Researcher: The starting design is a nanobody against a dinitrogenase iron-molybdenum cofactor biosynthesis protein, or possibly one domain of it.

Target: MKICVTATGPGLEAPADPRFGRCAYFVIVDVDTMVAESISNSSASAASGAGIQAAQTIANAGAAALITGNIGPNAAETLKAAGVKVYLASGGTVREAVERFKKGELTETSSASVQPHSGMGRGGGRGGGRGGGRGQGGQNR

Starting nanobody: EVQLVESGGGLVQAGGSLRLSCVASGISLKNRQSAWYRQPPGNERDWVATIFESATFYADSVKGRFTVSRDNAKNTLYLQMNSLEPEDTATYYCWDNGFGIWGQGTLVTVSS

Computed backbone of the complex, before any changes:
Amino acid sequence: MKICVTATGPGLEAPADPRFGRCAYFVIVDVDTMVAESISNSSASAASGAGIQAAQTIANAGAAALITGNIGPNAAETLKAAGVKVYLASGGTVREAVERFKKGELTETSSASVQPHSGMGRGGGRGGGRGGGRGQGGQNR
Amino acid sequence: EVQLVESGGGLVQAGGSLRLSCVASGISLKNRQSAWYRQPPGNERDWVATIFESATFYADSVKGRFTVSRDNAKNTLYLQMNSLEPEDTATYYCWDNGFGIWGQGTLVTVSS
């Protein structure tokens, strides 16, 4: 299975890039082997449509999931139509983002319609609630 | 309305096996990222295993001994635990990423 991380450079040790359409690279990681293929984002300087073009690139690379910091609504809809699930992460390297994804620590954007962030931190939960260990190393409170 | 209910815990001798179940209600587990965590007595919760679509991931301490699976028709997540060791003693929780919720937990005690 392949997943994509938006990055500032190539490879697993590159910093993750919070920007989706304007990131420098798409790093495609095979999560079974941890082999990475890095694709330079040719749309990063586009006057318009950078997010849609980036979404098409990721879908064509065969990624089942995308890890990024921000994504525009049109790009998110394009990825959803292609069956690519979107996860939010901030900071760290590509490798660290993939590891957090494997642990279920990242928040999926498309499921948020039934799960407003319930108000205890970054907006993530803490304190007396049952969800105190919600894989929150990567989630806000 | 959304609930995760774990079961199948108990007392078992070292080297034994257990199968844990997590029944979901109010949501479908199909195509979701779901995980098992465990909390050893007096310690923090540790990640055990994750299932995402057809892919499975395991903590190093359980690889080769534990298997996570899902039955979409029964809306149930499973953890098959083989070759149990005393270090596996913990309360086991299932976790659904999309709703950010935990079950109530099921206690597994492995005696030497």
């Amino acid at each position: 299975m392949k997943i994509c991380v938006t990055a500032t450079g190539p490879g697993l040790e590159a910093p993750a890039d919070p920007r989706f359409g304007r990131c420098a690279y798409f790093v495609i990681v095979d999560v079974d082997t941890m082999v990475a293929e890095s694709i330079s984002n040719s749309s990063a300087s586009a006057a318009s449509g950078a997010g849609i073009q980036a979404a098409q690139t990721i879908a064509n690379a065969g990624a089942a999931a995308l890890i990024t910091g921000n994504i525009g609504p049109n790009a998110a809809e394009t990825l959803k139509a292609a069956g690519v699930k979107v996860y939010l992460a901030s900071g760290g390297t590509v490798r660290e983002a993939v590891e957090r994804f494997k642990k279920g620590e990242l928040t999926e954007t498309s499921s948020a319609s039934v799960q407003p962030h319930s108000g205890m931190g970054r907006g993530g939960g803490r304190g007396g609630g049952r969800g105190g260990g919600r894989g929150q190393g990567g989630q806000n409170r | 309305e959304v609930q995760l209910v774990e079961s199948g815990g108990g007392l078992v001798q070292a080297g034994g096996s257990l199968r844990l179940s997590c029944v979901a209600s109010g949501i479908s587990l199909k195509n979701r990222q779901s995980a098992w965590y465990r909390q050893p007595p007096g310690n923090e919760r540790d990640w055990v295993a994750t299932i995402f679509e057809s892919a499975t991931f395991y903590a190093d301490s359980v690889k080769g001994r534990f298997t996570v699976s899902r039955d979409n028709a029964k809306n149930t997540l499973y953890l098959q635990m083989n070759s149990l060791e005393p270090e596996d003693t913990a309360t086991y929780y299932c976790w659904d990423n999309g709703f950010g919720i935990w079950g109530q937990g099921t206690l597994v005690t492995v005696s030497s």

How does it sit?

Modeller: The structures and outcomes here are all computed, not measured. Numbering runs sequentially along each chain, without an antibody scheme.

The binder grips a helix end, target Phe101 to Lys103, and the following loop. Binder Gln33, Tyr37, Thr50, Trp95 and Asn97 hydrogen-bond to the backbone there, while framework Trp47 lies against target Lys102 and Lys103. In CDR2, Phe52 nestles among target Met1, Ala65, Lys85, Tyr87 and Phe101, with binder Ala55 and Phe57 nearby. CDR3's Phe99 reaches target Val114 and Gln115.

Researcher: True or false: the first round's swap, N31Q, weakens predicted binding.

Modeller: False; it barely shifts. The longer amide in CDR1 only grazes target Lys85, as asparagine did, though the pose moves. The starting sequence remains the working design.

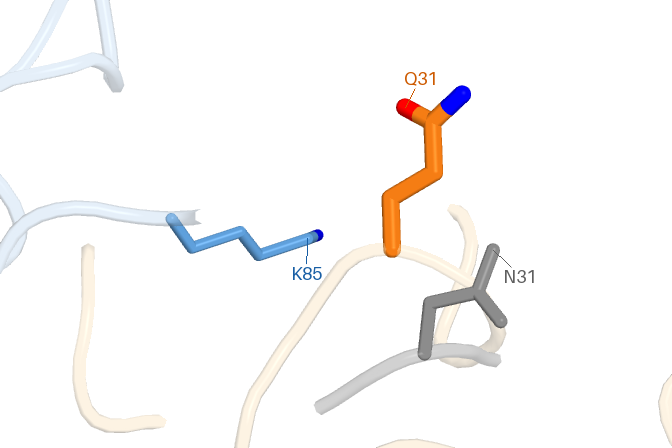
N31Q beside target Lys85, with the old side chain gray, the new one orange and target residues blue. The close-ups each come from a single predicted structure, whose polar contacts are dashed; the description keeps to bonds found in a majority of the models.

Researcher: Are E53R and N97F together likely to hurt the interaction?

Modeller: Yes, they likely hurt it. Binder Glu53 in CDR2 brushed target Ala64 and Lys85, and Asn97 in CDR3 bonded to the backbone of target Gly104 and Leu106. The variant has no reliable pose. Arginine may repel Lys85, and phenylalanine's ring cannot replace those bonds, but either could be responsible.

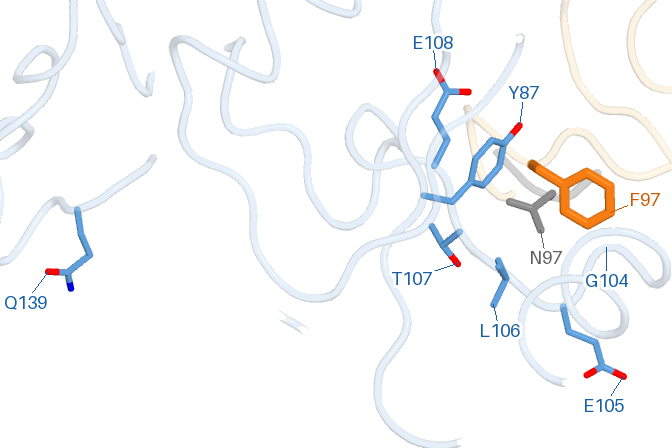
N97F near target Tyr87 and Gly104 through Glu108.

Researcher: Up, down or flat: predicted binding after N97D?

Modeller: Down, with no trustworthy pose. Aspartate has nearly asparagine's shape but lacks its hydrogen-bond donor. I infer that the target's backbone carbonyls need that donor and disfavor a negative charge.

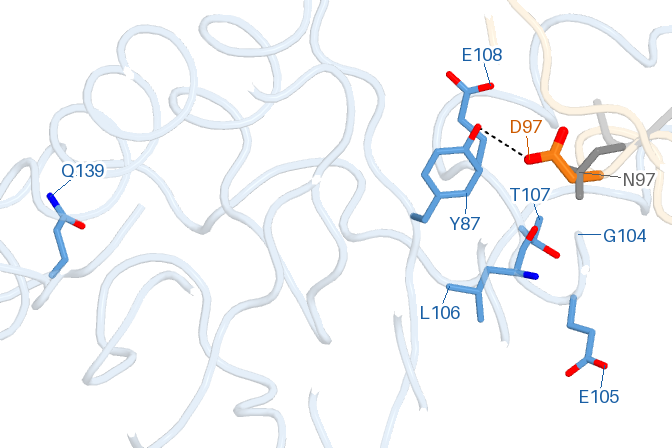
N97D near target Gly104, Glu105 and Leu106.

Researcher: Do W95R and G100H compromise predicted binding relative to the working design?

Modeller: Yes, they do. In CDR3, Trp95 bonded to target Gly104's backbone, while Gly100 had no lasting contact. The new placement is uncertain. Losing the rigid indole could matter, but this pair cannot isolate it.

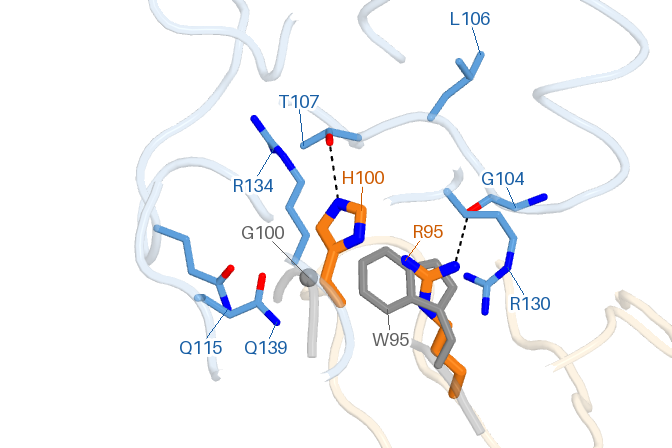
W95R and G100H with target Gly104, Leu106, Thr107 and Gln115.

Researcher: True or false: A55V with G100Y makes a weaker predicted binder.

Modeller: True, it becomes weaker, and no dependable pose emerges. Binder Ala55 rested against target Met1, where branched valine may be too bulky. Tyrosine also replaces a flexible CDR3 glycine, so the cause is unresolved.

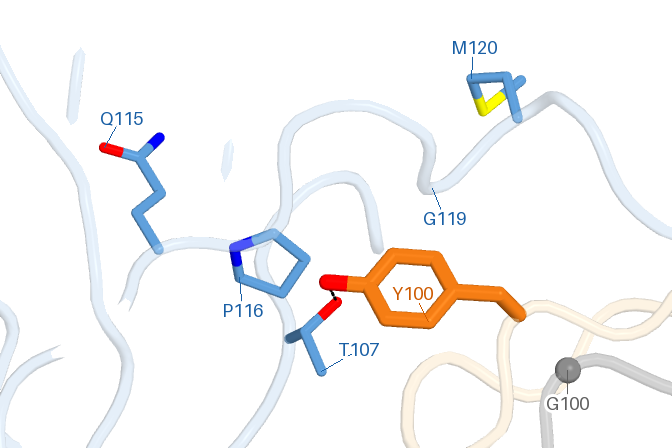
G100Y near target Thr107, Gln115 and Pro116.

Researcher: Is F57D likely to hurt the interaction?

Modeller: Yes, it likely does. Binder Phe57 lay against target Val31 and Lys102, and the variant cannot be placed reliably. Aspartate might seem suited to a lysine neighbor, but the ring probably serves to cover valine and lysine's hydrocarbon stem.

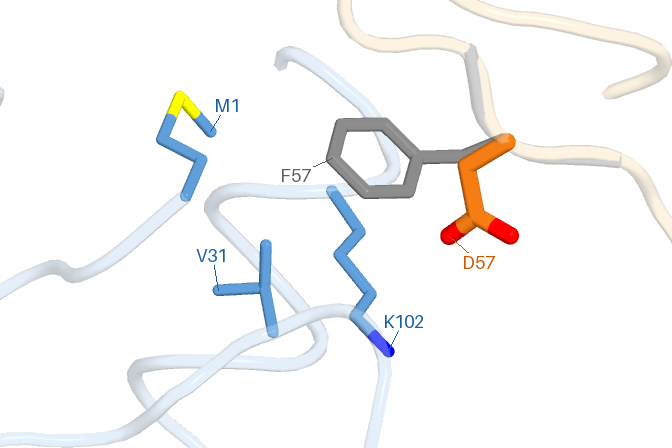
F57D laid onto the earlier design's pose, beside target Met1, Val31 and Lys102.

Researcher: Up, down or flat: predicted binding after Q33L and F99R?

Modeller: Up. In CDR1, Gln33 bonded to target Phe101's backbone and touched Gly104. Leucine gives up the bond but fits against target Tyr87, Phe101 and Gly104. Binder Arg99 loses phenylalanine's contacts with target Val114 and Gln115 and finds no steady partner, and the pose shifts. Better nonpolar packing is plausible, though neither swap is isolated. Both enter the working design.

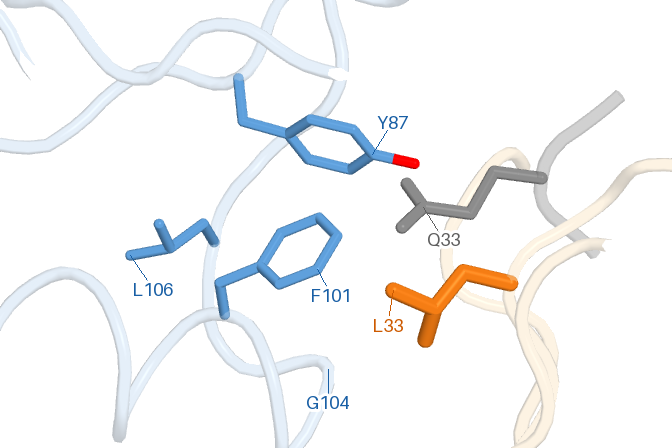
Q33L among target Tyr87, Phe101, Gly104 and Leu106.

Researcher: Do F57W and W95S compromise predicted binding?

Modeller: Yes, and the pose becomes uncertain. Tryptophan may crowd the spot where binder Phe57 met target Val31 and Lys102. Serine is probably too short to reach target Gly104 as Trp95 did. Either could explain the drop.

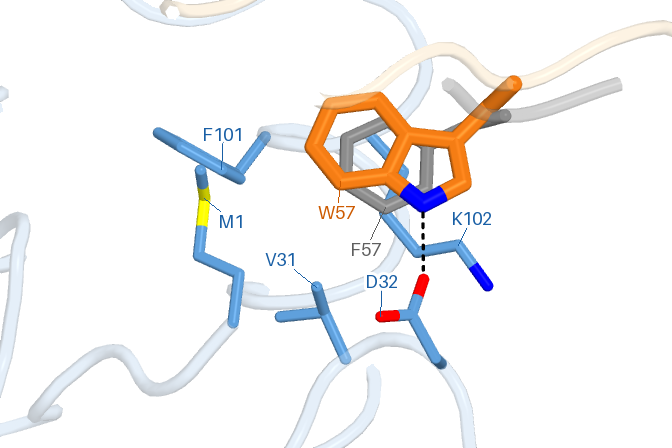
F57W near target Met1, Val31, Phe101 and Lys102.

Researcher: True or false: A55I weakens predicted binding.

Modeller: True. Alanine's methyl group touched target Met1, whereas isoleucine yields no convincing pose. Together with the valine variant, this suggests little room for a branched side chain, even a nonpolar one.

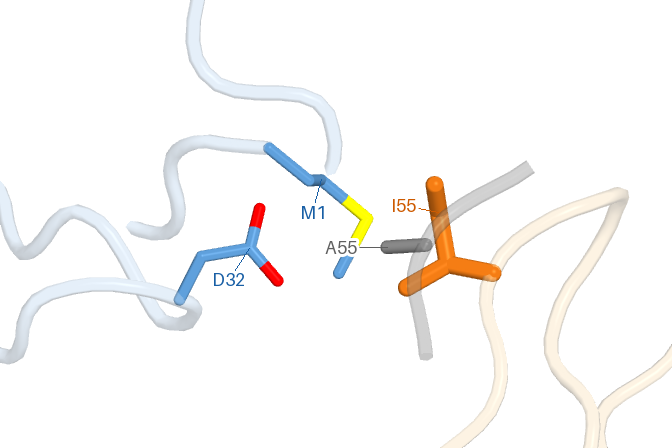
A55I beside target Met1 and Asp32.

Researcher: Is W95L likely to hurt the interaction?

Modeller: Yes, it likely hurts badly, leaving no reliable pose. Leucine keeps some hydrophobic bulk but has neither the flat ring nor the NH that presumably bonds to target Gly104.

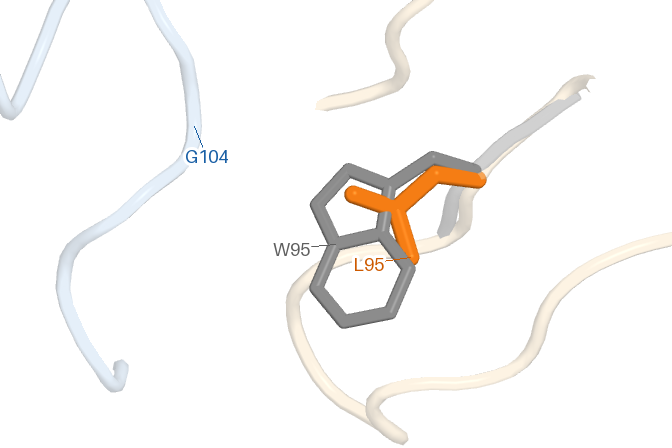
W95L laid onto the earlier design's pose, beside target Gly104.

Researcher: Up, down or flat: predicted binding after N31Q with R32K?

Modeller: Up. Binder Asn31's backbone bonded to target Lys85 in the working design, while Gln31 only skims that residue. Binder Arg32 had no steady partner, and Lys32 just reaches target Glu108. Opposite charges may help, but such faint contacts do not explain the gain well. N31Q alone was neutral on a different background, so I cannot credit R32K alone. Both swaps carry forward.

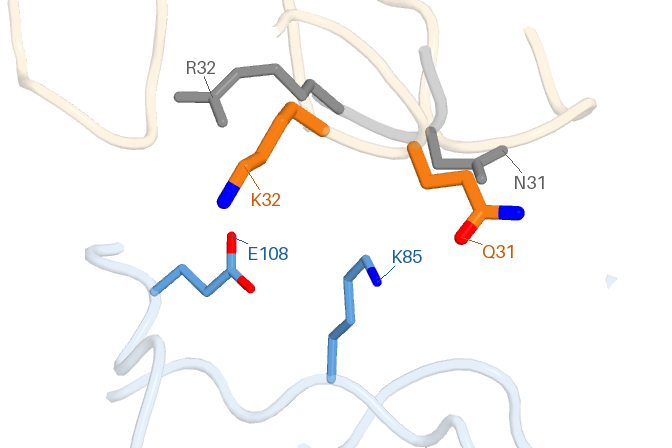
N31Q and R32K with target Lys85 and Glu108.

Researcher: Does F57D compromise predicted binding in this updated working design?

Modeller: Yes, severely. Binder Phe57 still covered target Val31 and Lys102, and aspartate again gives no credible pose. Losses on two backgrounds strengthen the case for a nonpolar ring here.

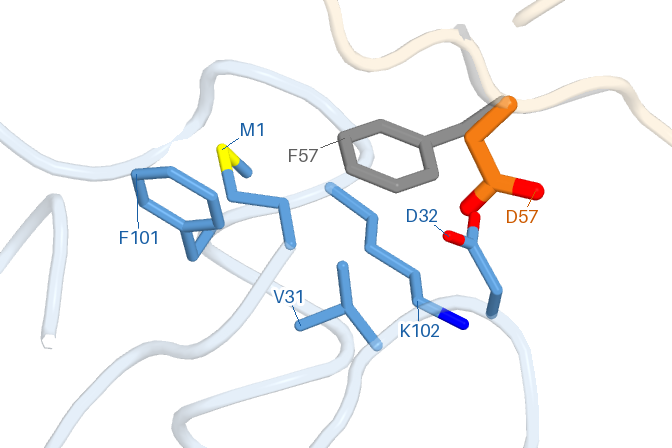
F57D laid onto the earlier design's pose, near target Val31, Phe101 and Lys102.

Researcher: True or false: E53F makes a weaker predicted binder.

Modeller: True, much weaker. Glutamate lightly touched target Ala64, Gly83 and Lys85, while phenylalanine settles against Met1 and Lys85. Binder Asn97 gains a bond to target Glu108's backbone, but binder Trp47 loses contact with target Lys102. New contacts need not mean improvement. Removing the negative charge near Lys85 may be the cost, which would fit the E53R variant too.

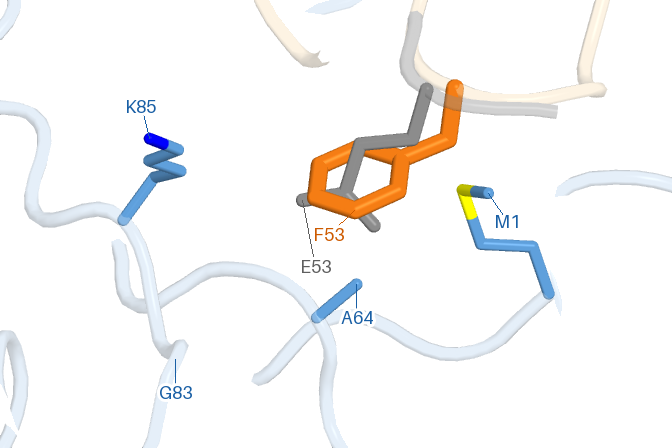
E53F among target Met1, Ala64, Gly83 and Lys85.

Researcher: Is N97Y likely to hurt the interaction?

Modeller: Yes, a large loss is predicted, with no dependable pose. Asparagine bonded to the backbone of both target Gly104 and Leu106. Tyrosine can donate a hydrogen bond, but from the end of a bulky ring. With the phenylalanine and aspartate variants, this points to a need for a compact, neutral donor.

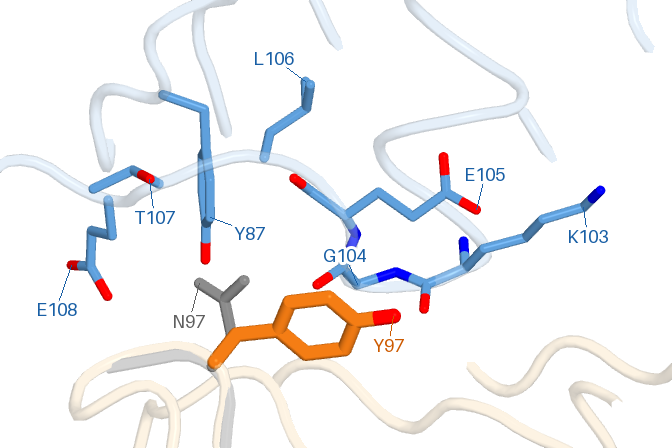
N97Y laid onto the earlier design's pose, near target Tyr87 and Lys103 through Glu108.

Researcher: Up, down or flat: predicted binding after T50Y and W95I?

Modeller: Far down, and the placement is unreliable. Thr50 in CDR2 sat against target Lys102 and bonded to its backbone, a close fit that tyrosine may overfill. Isoleucine cannot reproduce Trp95's bond to target Gly104. Their separate effects are unknown.

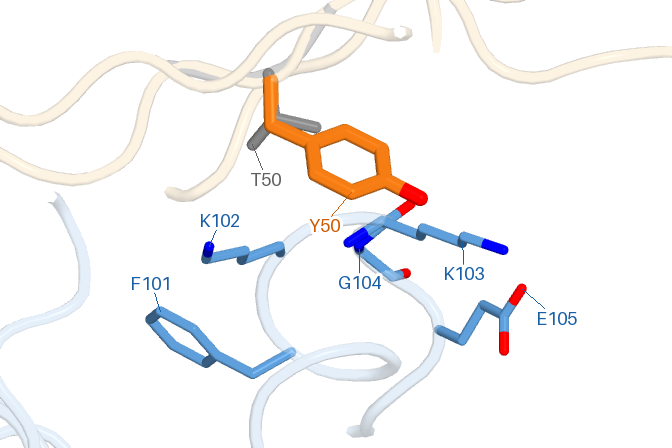
T50Y laid onto the earlier design's pose, beside target Phe101 through Glu105.

Researcher: Does W95L compromise predicted binding now that the working design includes Gln31 and Lys32?

Modeller: Yes, though the drop is less severe than before and there is a pose to read. Leucine only grazes target Gly104, and tryptophan's hydrogen bond is gone. Binder Asn97 now presses against Gly104, apparently without making up the loss.

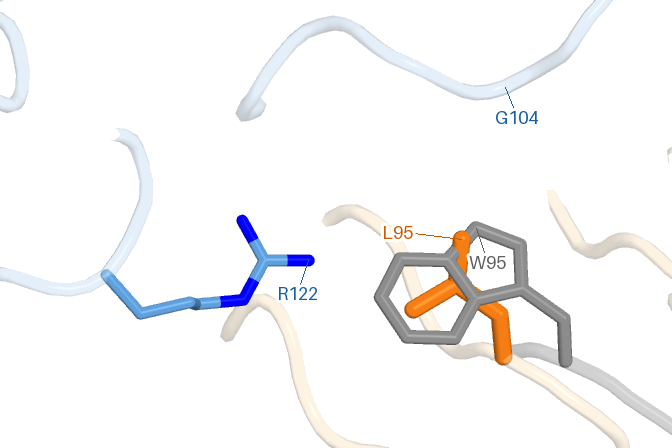
W95L with target Gly104 and Arg122.

Researcher: True or false: G100R weakens predicted binding.

Modeller: False, it becomes much stronger. Binder Gly100 had no stable contact, whereas arginine hydrogen-bonds to target Leu106's backbone. Its long side chain and donor-rich tip probably extend the grip on that loop. Histidine and tyrosine here came with other swaps, so their own effects remain unknown. Arg100 joins the working design.

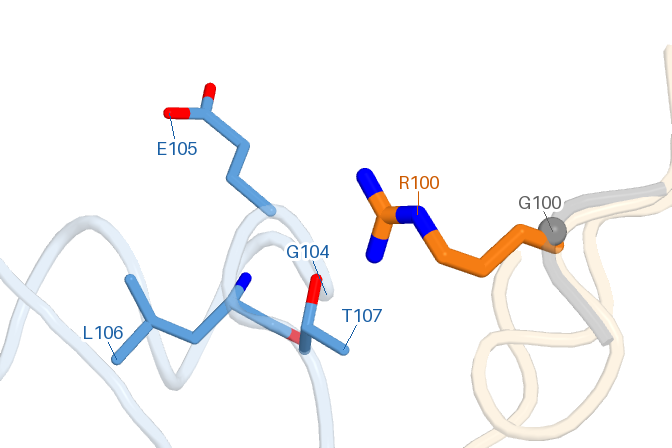
G100R beside target Gly104, Glu105, Leu106 and Thr107.

Researcher: Which design is best overall?

Modeller: The one carrying N31Q, R32K, Q33L, F99R and G100R. It has a confidently modelled interface and is predicted to bind far better than the start.

Final nanobody: EVQLVESGGGLVQAGGSLRLSCVASGISLKQKLSAWYRQPPGNERDWVATIFESATFYADSVKGRFTVSRDNAKNTLYLQMNSLEPEDTATYYCWDNGRRIWGQGTLVTVSS

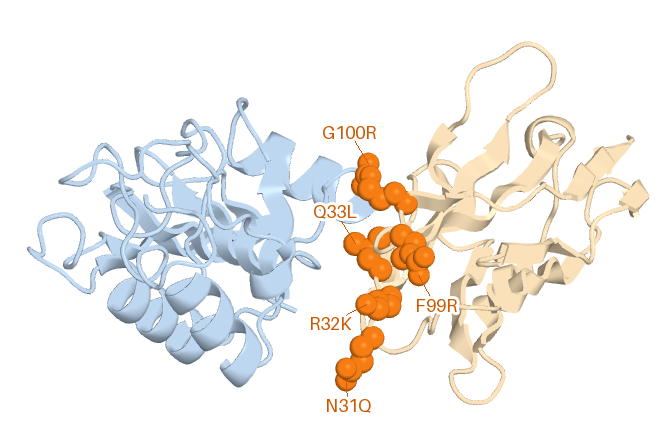
The whole final complex, with the target pale blue, the binder pale orange and side chains that differ from the start as orange spheres.

Researcher: What does this target want from a binder?

Modeller: The predictions favor hydrogen bonds to the exposed backbone from target Lys102 to Leu106. Binder Trp95 supplies an aromatic donor, Asn97 a compact amide and Arg100 a long-reaching donor. Binder Thr50 and Tyr37 bond to the helix end, though neither was changed alone.

They also favor well-fitted nonpolar groups around target Met1, Val31, Phe101 and Lys102's stem: binder Leu33, Phe52 and Phe57, the small Ala55, and framework Trp47. Phe52 and Trp47 were never swapped, so their case rests on contacts. An acidic residue suits binder position 53, where glutamate forms a salt bridge with target Lys85 in the final model.

On these predictions, avoid replacing binder Trp95, putting an acid or a ring at 97, an acid at 57 or branched bulk at 55, and giving up the negative charge at 53.